# Fitting a minibinder to a pilus chaperone's exposed strand

An exposed β-strand poses a double chemical problem: a partner has to satisfy its backbone hydrogen bonds while fitting side chains against a mix of greasy and polar neighbours. Here the strand belonged to a bacterial fimbria/pilus periplasmic chaperone, and the partner was a 65-residue minibinder. Every structure and outcome below reflects a prediction model's view of the interface, and none was measured in a lab.

Target sequence: MIQAWQGHYTRRVVMGILQALKKHIIFSCLFLITVPLFTQAGGIVADGTRIVYPSGARQKNITVRNTDDKTTYLVQSWAEDAQGNKTKDFISTPPLFTSAPGNENILRLTRTGGNIPADRESLYYFTVKGIPSVDKNQLEGRNALVIAAATRMKMFVRPPGLMPAPDIAPDQLRFRRENRHLVVTNPTPYYLTLTTIRAGSQTLDGMMVPPKGTASVLLPTGASGDITFSTINDYGAITAPRQAVFH

Starting binder: MKIQLKSDHQTLTLEIYILDKNGEFPDATKEDAQEHSDQVIAAILAVIEEGKFKGFAKPRKKSII

Predicted complex (target, then binder):
Amino acid sequence: MIQAWQGHYTRRVVMGILQALKKHIIFSCLFLITVPLFTQAGGIVADGTRIVYPSGARQKNITVRNTDDKTTYLVQSWAEDAQGNKTKDFISTPPLFTSAPGNENILRLTRTGGNIPADRESLYYFTVKGIPSVDKNQLEGRNALVIAAATRMKMFVRPPGLMPAPDIAPDQLRFRRENRHLVVTNPTPYYLTLTTIRAGSQTLDGMMVPPKGTASVLLPTGASGDITFSTINDYGAITAPRQAVFH
Amino acid sequence: MKIQLKSDHQTLTLEIYILDKNGEFPDATKEDAQEHSDQVIAAILAVIEEGKFKGFAKPRKKSII
């Protein structure tokens, strides 16, 4: 992008323009470098932070990536029930595999059991664990630090035809204050995850309110006034803040 | 040693082992933990910072002392 120069310009002006271009290039490269490192962490990463499994679906595919450029991982995956116990109600195929650097693998999550009510979501969890391979040549008589990371995400088994639509379900939440707690009632058929709950300047702990149920969090001393909250939607996004409706 | 981090999005569990020169995984001792503490802390921060675990606020270096 070299522009034609007027005869009045000196070497200092041309050098200044070239330095400005270098600065812009360096700034863009620095921004790109920092952004990828923030979003492309090494190791085993599953797409998304929650799973919505349609109850009638034969299977749900989950993509798992090895974002490390040097390390091979042994990958384990499994389902848990709402109490955190391993279950065979859902089976991940393959349940165990190796993932070379940069590889992408598709897990097939299949329902094989469980009593799934037709009128509400059921809660399960899905865990993906990456165990790094240790290079024998790098040991050379030394101890090695091995860190295996397991990420456990919520899985909502959703029957068809639930009302209201998931996006507007948080509007039906109702709040009350009781015994130093903020109590939230959820009349909808969905699990609703509340985050960024604010009482004035104070932020409260998040919570998940079960379908057709209640949950509560501690309301700190001095917390008063209007309550606002956000939810985490099906895509893992934090929604725009809502005013709490009290009853 | 297990370390568990919970957020409104998900739960992260780190299982931390020392593989010794004999190829065995003994339980970490207090001395092992102190020797490797900076590496363990760095690994946790890298997992959070690198986006392997969503829903945590970006860590602030001032709080690590």
């Amino acid at each position: 992008m070299i522009q034609a120069w007027q005869g009045h310009y000196t070497r200092r002006v041309v050098m200044g323009i070239l330095q400005a271009l270098k600065k812009h290039i360096i700034f863009s490269c620095l921004f790109l470098i920092t952004v990828p490192l923030f979003t492309q962490a090494g190791g085993i990463v599953a797409d998304g932070t929650r799973i919505v499994y349609p109850s009638g679906a034969r299977q749900k595919n989950i993509t798992v990536r090895n974002t490390d450029d040097k390390t091979t991982y042994l990958v384990q995956s499994w389902a848990e029930d709402a109490q955190g116990n391993k279950t065979k109600d859902f089976i991940s195929t393959p349940p165990l595999f190796t993932s070379a650097p940069g590889n992408e693998n598709i897990l097939r999550l299949t329902r094989t059991g469980g009593n799934i009510p037709a009128d509400r979501e059921s809660l399960y969890y899905f865990t993906v664990k990456g165990i790094p391979s240790v290079d024998k040549n790098q040991l050379e008589g030394r101890n090695a630090l091995v860190i295996a990371a397991a990420t456990r995400m919520k899985m909502f088994v959703r029957p068809p035809g639930l009302m209201p639509a998931p996006d507007i379900a948080p509007d039906q939440l109702r709040f009350r204050r009781e015994n130093r707690h903020l109590v939230v009632t959820n009349p909808t058929p969905y699990y609703l995850t509340l985050t960024t709950i604010r009482a004035g300047s104070q932020t409260l702990d998040g919570m998940m309110v079960p379908p057709k149920g209640t949950a509560s969090v501690l309301l700190p001393t001095g917390a008063s006034g209007d309550i606002t909250f956000s939810t985490i939607n099906d895509y893992g996004a934090i929604t725009a803040p809502r005013q709490a409706v009290f009853h | 040693m297990k370390i568990q981090l919970k957020s409104d999005h998900q739960t992260l569990t780190l299982e931390i082992y020392i593989l010794d020169k004999n190829g065995e995984f003994p339980d970490a001792t207090k001395e092992d933990a102190q020797e490797h503490s900076d590496q363990v802390i760095a690994a946790i921060l890298a997992v959070i910072e690198e986006g392997k675990f969503k829903g945590f606020a970006k860590p602030r270096k001032k709080s690590i002392i």

In the starting model, binder residues 11 to 19, on its second strand, paired with target residues Ala144 to Arg152, while a helix and several loops added contacts. Each step made one or two swaps in the binder and was compared with the best design so far.

## The pairing strand and the C-terminal segment

Following Leu12→Gln in the pairing strand and Asp20→Glu in the loop after it, the binder was predicted to bind far more weakly. Leu12 had only grazed target Ala149, Ala150 and Thr151, and Asp20 had brushed target Asn143. The variant could not be placed reliably, so contacts could not explain the loss or assign it to either swap. Both were dropped.

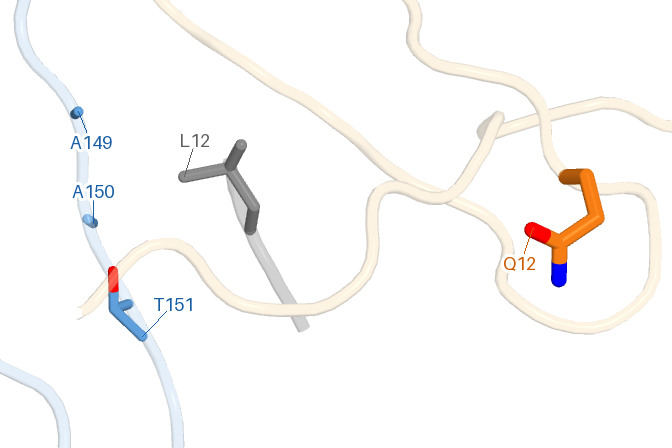
Leu12→Gln is laid onto the earlier pose near target Ala149, Ala150 and Thr151, with the old side chain gray, the new one orange and target residues blue. Throughout, dashed lines are the polar contacts of just the one model drawn; the text goes by what most predictions agree on, which may be fewer bonds.

Predicted binding after Arg60→Pro, in a loop, and Lys62→Ile, in the third strand, was stronger. Neither charged residue had held a steady contact, whereas Pro60 rested against target Tyr9 and Ile62 against target Val13 and Ile17. Nonpolar side chains plausibly suited this greasy patch, though the pose also shifted and the credit could not be divided. Both swaps were carried forward.

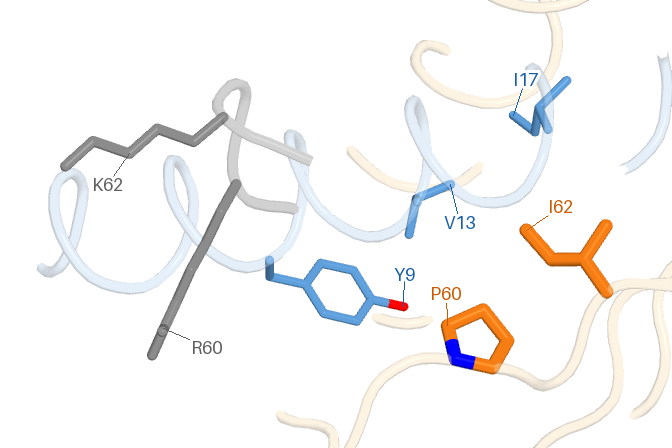
Arg60→Pro and Lys62→Ile are shown with target Tyr9, Val13 and Ile17, the old binder laid onto the new pose.

The next step was Ile16→Leu in the pairing strand, and the computed verdict was a large gain. Both side chains lay against target Leu145 and Ile147, so the contacts alone did not explain it. Leucine branches farther from the backbone and may have fitted that hydrophobic pair more comfortably. Leu16 was kept.

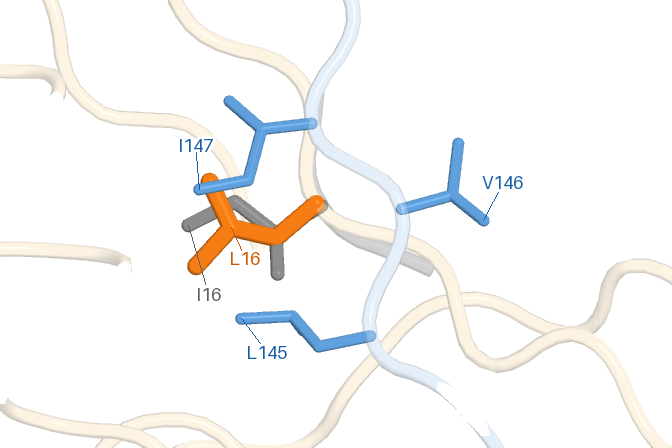
Ile16→Leu is shown beside target Leu145, Val146 and Ile147.

## The strand's entrance and the helix

What His9→Glu, in the loop before the pairing strand, and Ile64→Thr, in the third strand, produced was weaker predicted binding. His9 had touched target Thr49, Ile232 and Ile238 and hydrogen-bonded to the backbone of Gly236. In a shifted pose, Glu9 gained a salt bridge to target Arg50 and a hydrogen bond to Thr49 but lost Ile238 and Gly236, while Thr64 settled against target Ala20. A charge in partly greasy surroundings may have cost more than it returned, though neither swap was tested alone. Neither was kept.

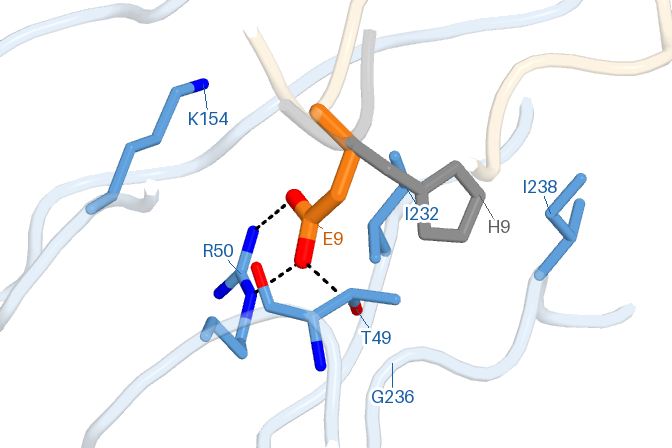
His9→Glu is shown among target Thr49, Arg50, Ile232, Gly236 and Ile238.

When Leu12→Pro in the strand and Ile44→Glu in the helix were applied, binding was predicted to weaken sharply. Leu12 had been touching target Thr151, and Ile44 target Ile17, but the variant gave no trustworthy pose. Proline can distort a strand and glutamate is a poor partner for isoleucine, so either could have been responsible. Both were discarded.

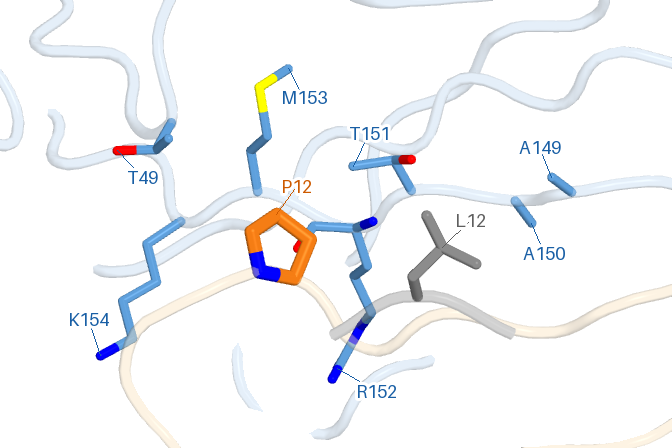
Leu12→Pro is laid onto the earlier pose beside target Thr49 and Ala149 through Lys154.

With Ile48→Leu in the helix and Phe56→Met in the following loop, predicted affinity came out about even with the best design so far. Leu48 preserved the contact with target Tyr9. Binder position 56 exchanged packing against target Thr49 for a backbone hydrogen bond to target Trp5, possibly a fair trade. The pair was not adopted.

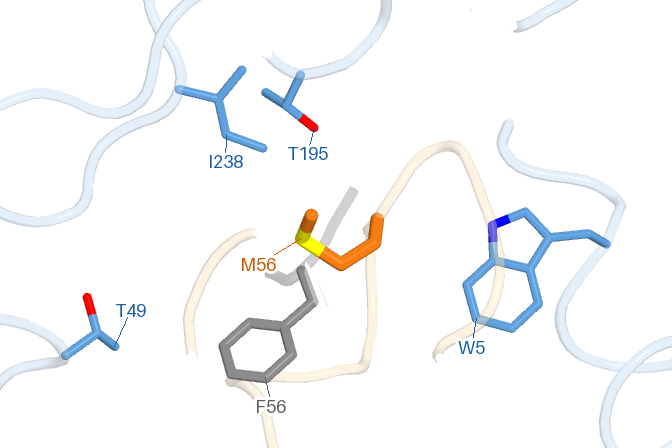
Phe56→Met is shown with target Trp5, Thr49, Thr195 and Ile238.

Following Leu12→Ile, the binder was expected to bind about as strongly as before. Isoleucine leaned on target Thr151 just as leucine had, suggesting that rearranging a hydrocarbon offered this polar neighbour nothing new. The swap was left behind.

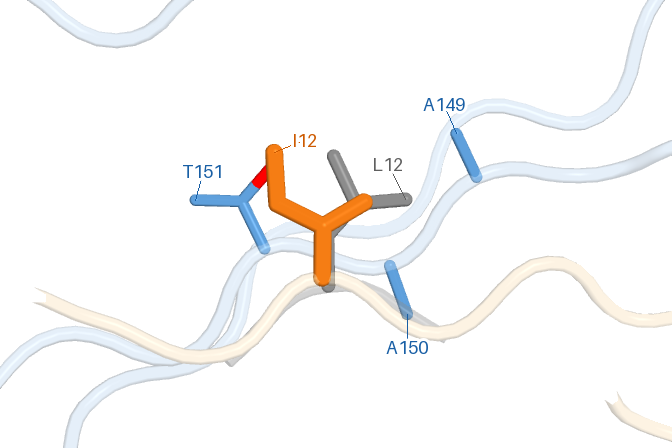
Leu12→Ile is shown opposite target Ala149, Ala150 and Thr151.

Modelled binding after Gln34→Ile, in the helix, was essentially the same. Gln34 had hydrogen-bonded to the backbone of target Leu21 and touched Leu21 and Lys23, while Ile34 met target His24 in a shifted pose. New packing elsewhere, including binder Phe53 against target Ala149, may have offset the lost bond. Gln34 stayed.

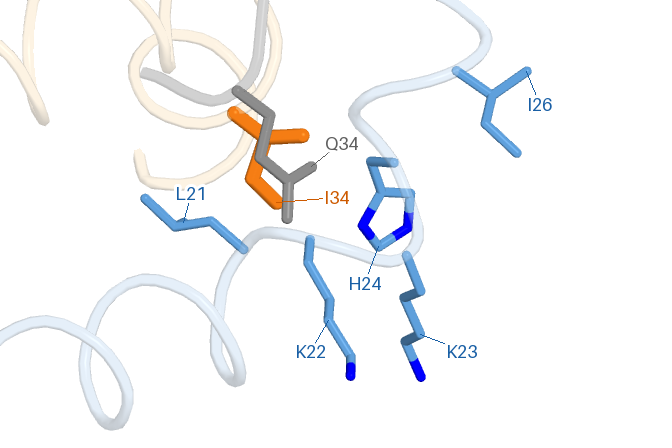
Gln34→Ile is shown near target Leu21, Lys23 and His24.

## Around target Leu145 and Tyr9

For Ala28→Pro in a loop and His36→Asn in the helix, the predicted verdict was a large loss. Ala28's faint contact with target Leu145 disappeared, although Asn36 still reached that leucine as histidine had. Binder Phe25 also came away from target Val146. Proline may have reshaped the loop, or the smaller asparagine may have covered Leu145 less well. Neither went forward.

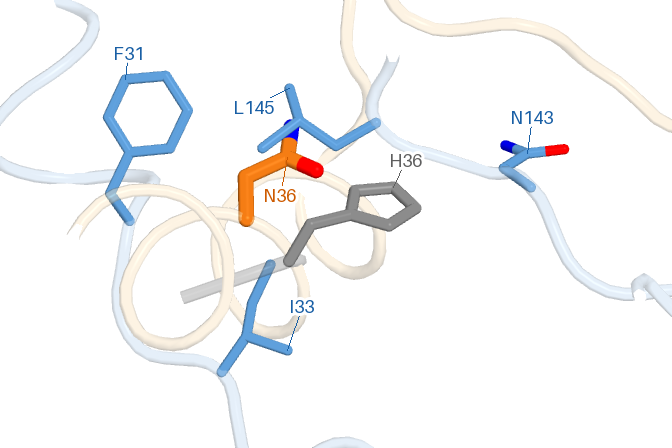
His36→Asn is shown with target Phe31, Ile33, Asn143 and Leu145.

Ile18→Val, in the pairing strand, produced practically unaltered binding in the prediction. The shorter side chain kept target Asn143 but no longer reached Leu145, so that particular contact appeared dispensable. Ile18 was retained.

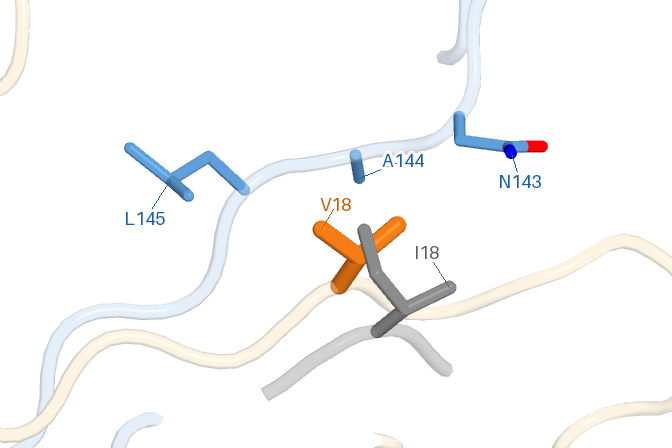
Ile18→Val is shown beside target Asn143, Ala144 and Leu145.

When Ile48→Phe was applied to the helix, the binder's hold was predicted to weaken. The ring kept isoleucine's contact with target Tyr9 and added Val13, so the contacts gave no obvious reason. An aromatic ring may simply have been too bulky where isoleucine and leucine were tolerated. The swap was rejected.

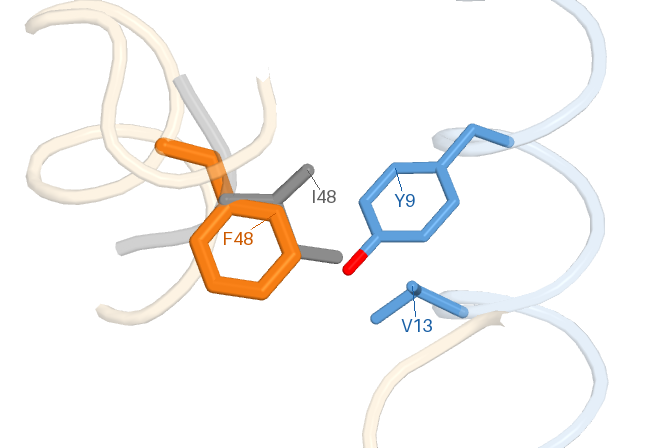
Ile48→Phe is shown with target Tyr9 and Val13, the old binder laid onto the new pose.

## Polar partners and the binder's lysines

The computed affinity of the Lys61→His variant came out roughly level with the best design so far. Lys61, in the third strand, had formed a salt bridge with target Asp205, and histidine found no lasting partner. The bridge was probably worth little, as often happens when water competes for both charges. Lys61 stayed.

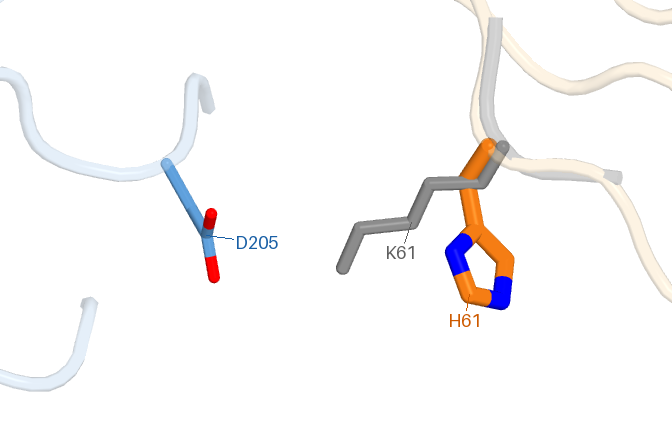
Lys61→His is shown with target Asp205.

Following Leu12→Thr in the pairing strand, the binder was predicted to bind more strongly. Where leucine had only rested against target Thr151, threonine hydrogen-bonded to it. Isoleucine is also β-branched and had changed little, which pointed to the hydroxyl as the useful feature. Glutamine is polar too, but it is longer and had been tried only alongside another swap. Binder Lys54 also gained contacts with target Gly48 and Thr49. Thr12 was carried forward.

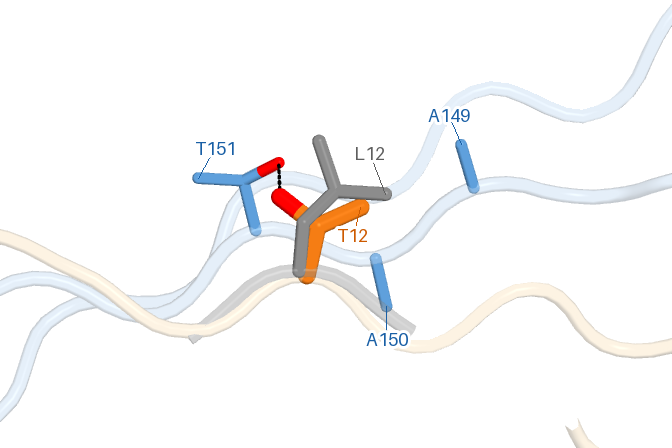
Leu12→Thr is shown opposite target Ala149, Ala150 and Thr151.

Predicted binding after Lys21→Tyr, in the loop beyond the pairing strand, and Ile48→Met, in the helix, was far weaker. Tyr21 packed against target Gly141 and made a backbone hydrogen bond to Asn143, both of which lysine had only skimmed. Met48, however, left target Trp5 and Tyr9 for Thr10, and in the shifted pose binder Lys52 and Phe56 lost contacts with Trp5 too. Leaving that aromatic patch was a plausible cause, but neither swap was isolated. Both were dropped.

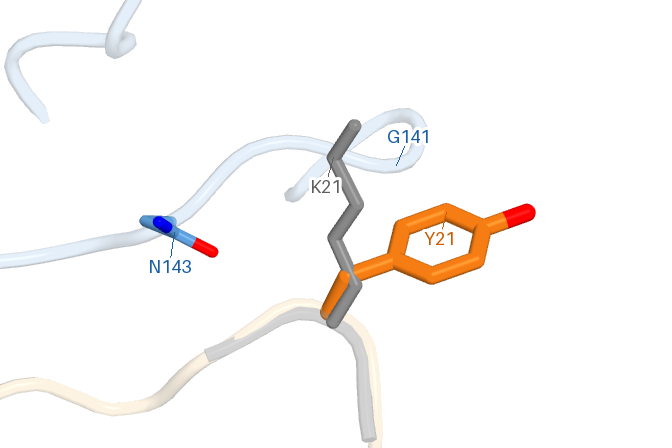
Lys21→Tyr is shown near target Gly141 and Asn143.

For Lys52→Met in the helix, the computed verdict was about neutral. Lysine had lain against target Trp5, while methionine made no consistent contact, suggesting that this position contributed little. The swap was not kept.

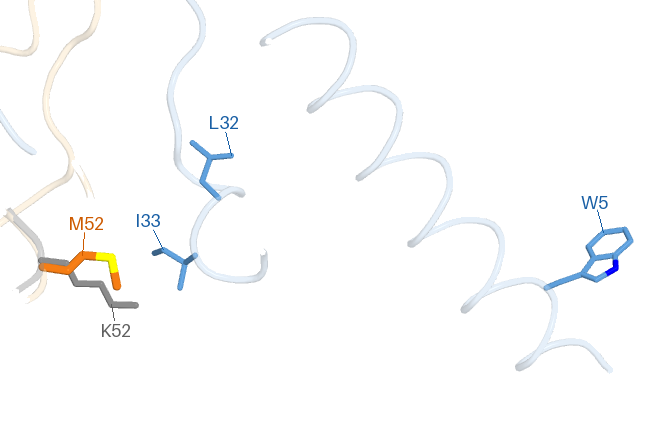
Lys52→Met is shown with target Trp5, Leu32 and Ile33.

What Lys58→Glu produced, in the loop after the helix, was much the same predicted binding. Lysine's hydrogen bond to the backbone of target Leu204 gave way to glancing contacts with target Trp5 and Thr203. Tolerance of a charge reversal suggested a peripheral position, and Lys58 stayed.

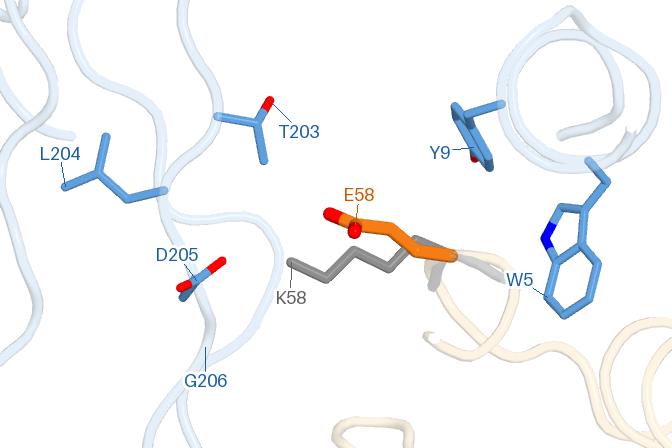
Lys58→Glu is shown near target Trp5, Thr203 and Leu204.

## The whole interface

The best design overall carried Leu12→Thr, Ile16→Leu, Arg60→Pro and Lys62→Ile. It was predicted to bind far better than the start, with a confidently modelled interface.

Final binder: MKIQLKSDHQTTTLELYILDKNGEFPDATKEDAQEHSDQVIAAILAVIEEGKFKGFAKPPKISII

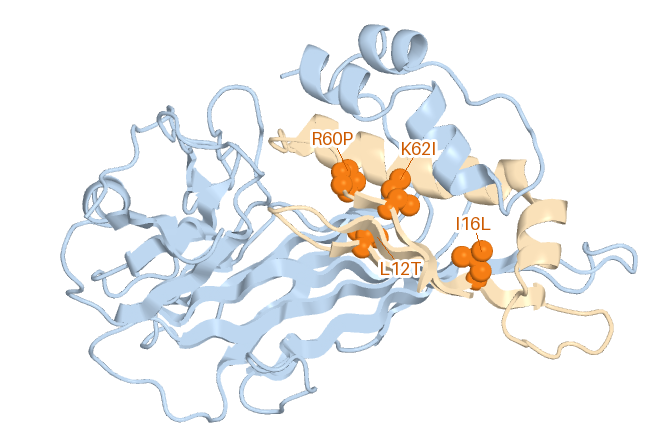
The final complex is shown with the target pale blue, the binder pale orange and the side chains that differ from the start as orange spheres.

The predictions favored a binder strand paired along target Ala144 to Arg152, with side chains matched to their neighbours: a small hydrogen-bonding threonine at binder position 12 for target Thr151, and leucine at 16 for target Leu145 and Ile147. Away from the strand, they favored nonpolar cover for target Trp5, Tyr9 and Ile17, supplied by binder Pro60 and Ile62 together and by a branched aliphatic residue at 48. Binder positions 18, 34, 52, 58 and 61 tolerated the swaps tried.

The predictions disfavored phenylalanine at binder position 48. On the less direct evidence of paired swaps, they also argued against Gln12 with Glu20, Pro12 with Glu44, Glu9 with Thr64, Pro28 with Asn36, and Tyr21 with Met48. Side chains of fitting shape and polarity appeared to serve this target better than extra bulk or an extra salt bridge.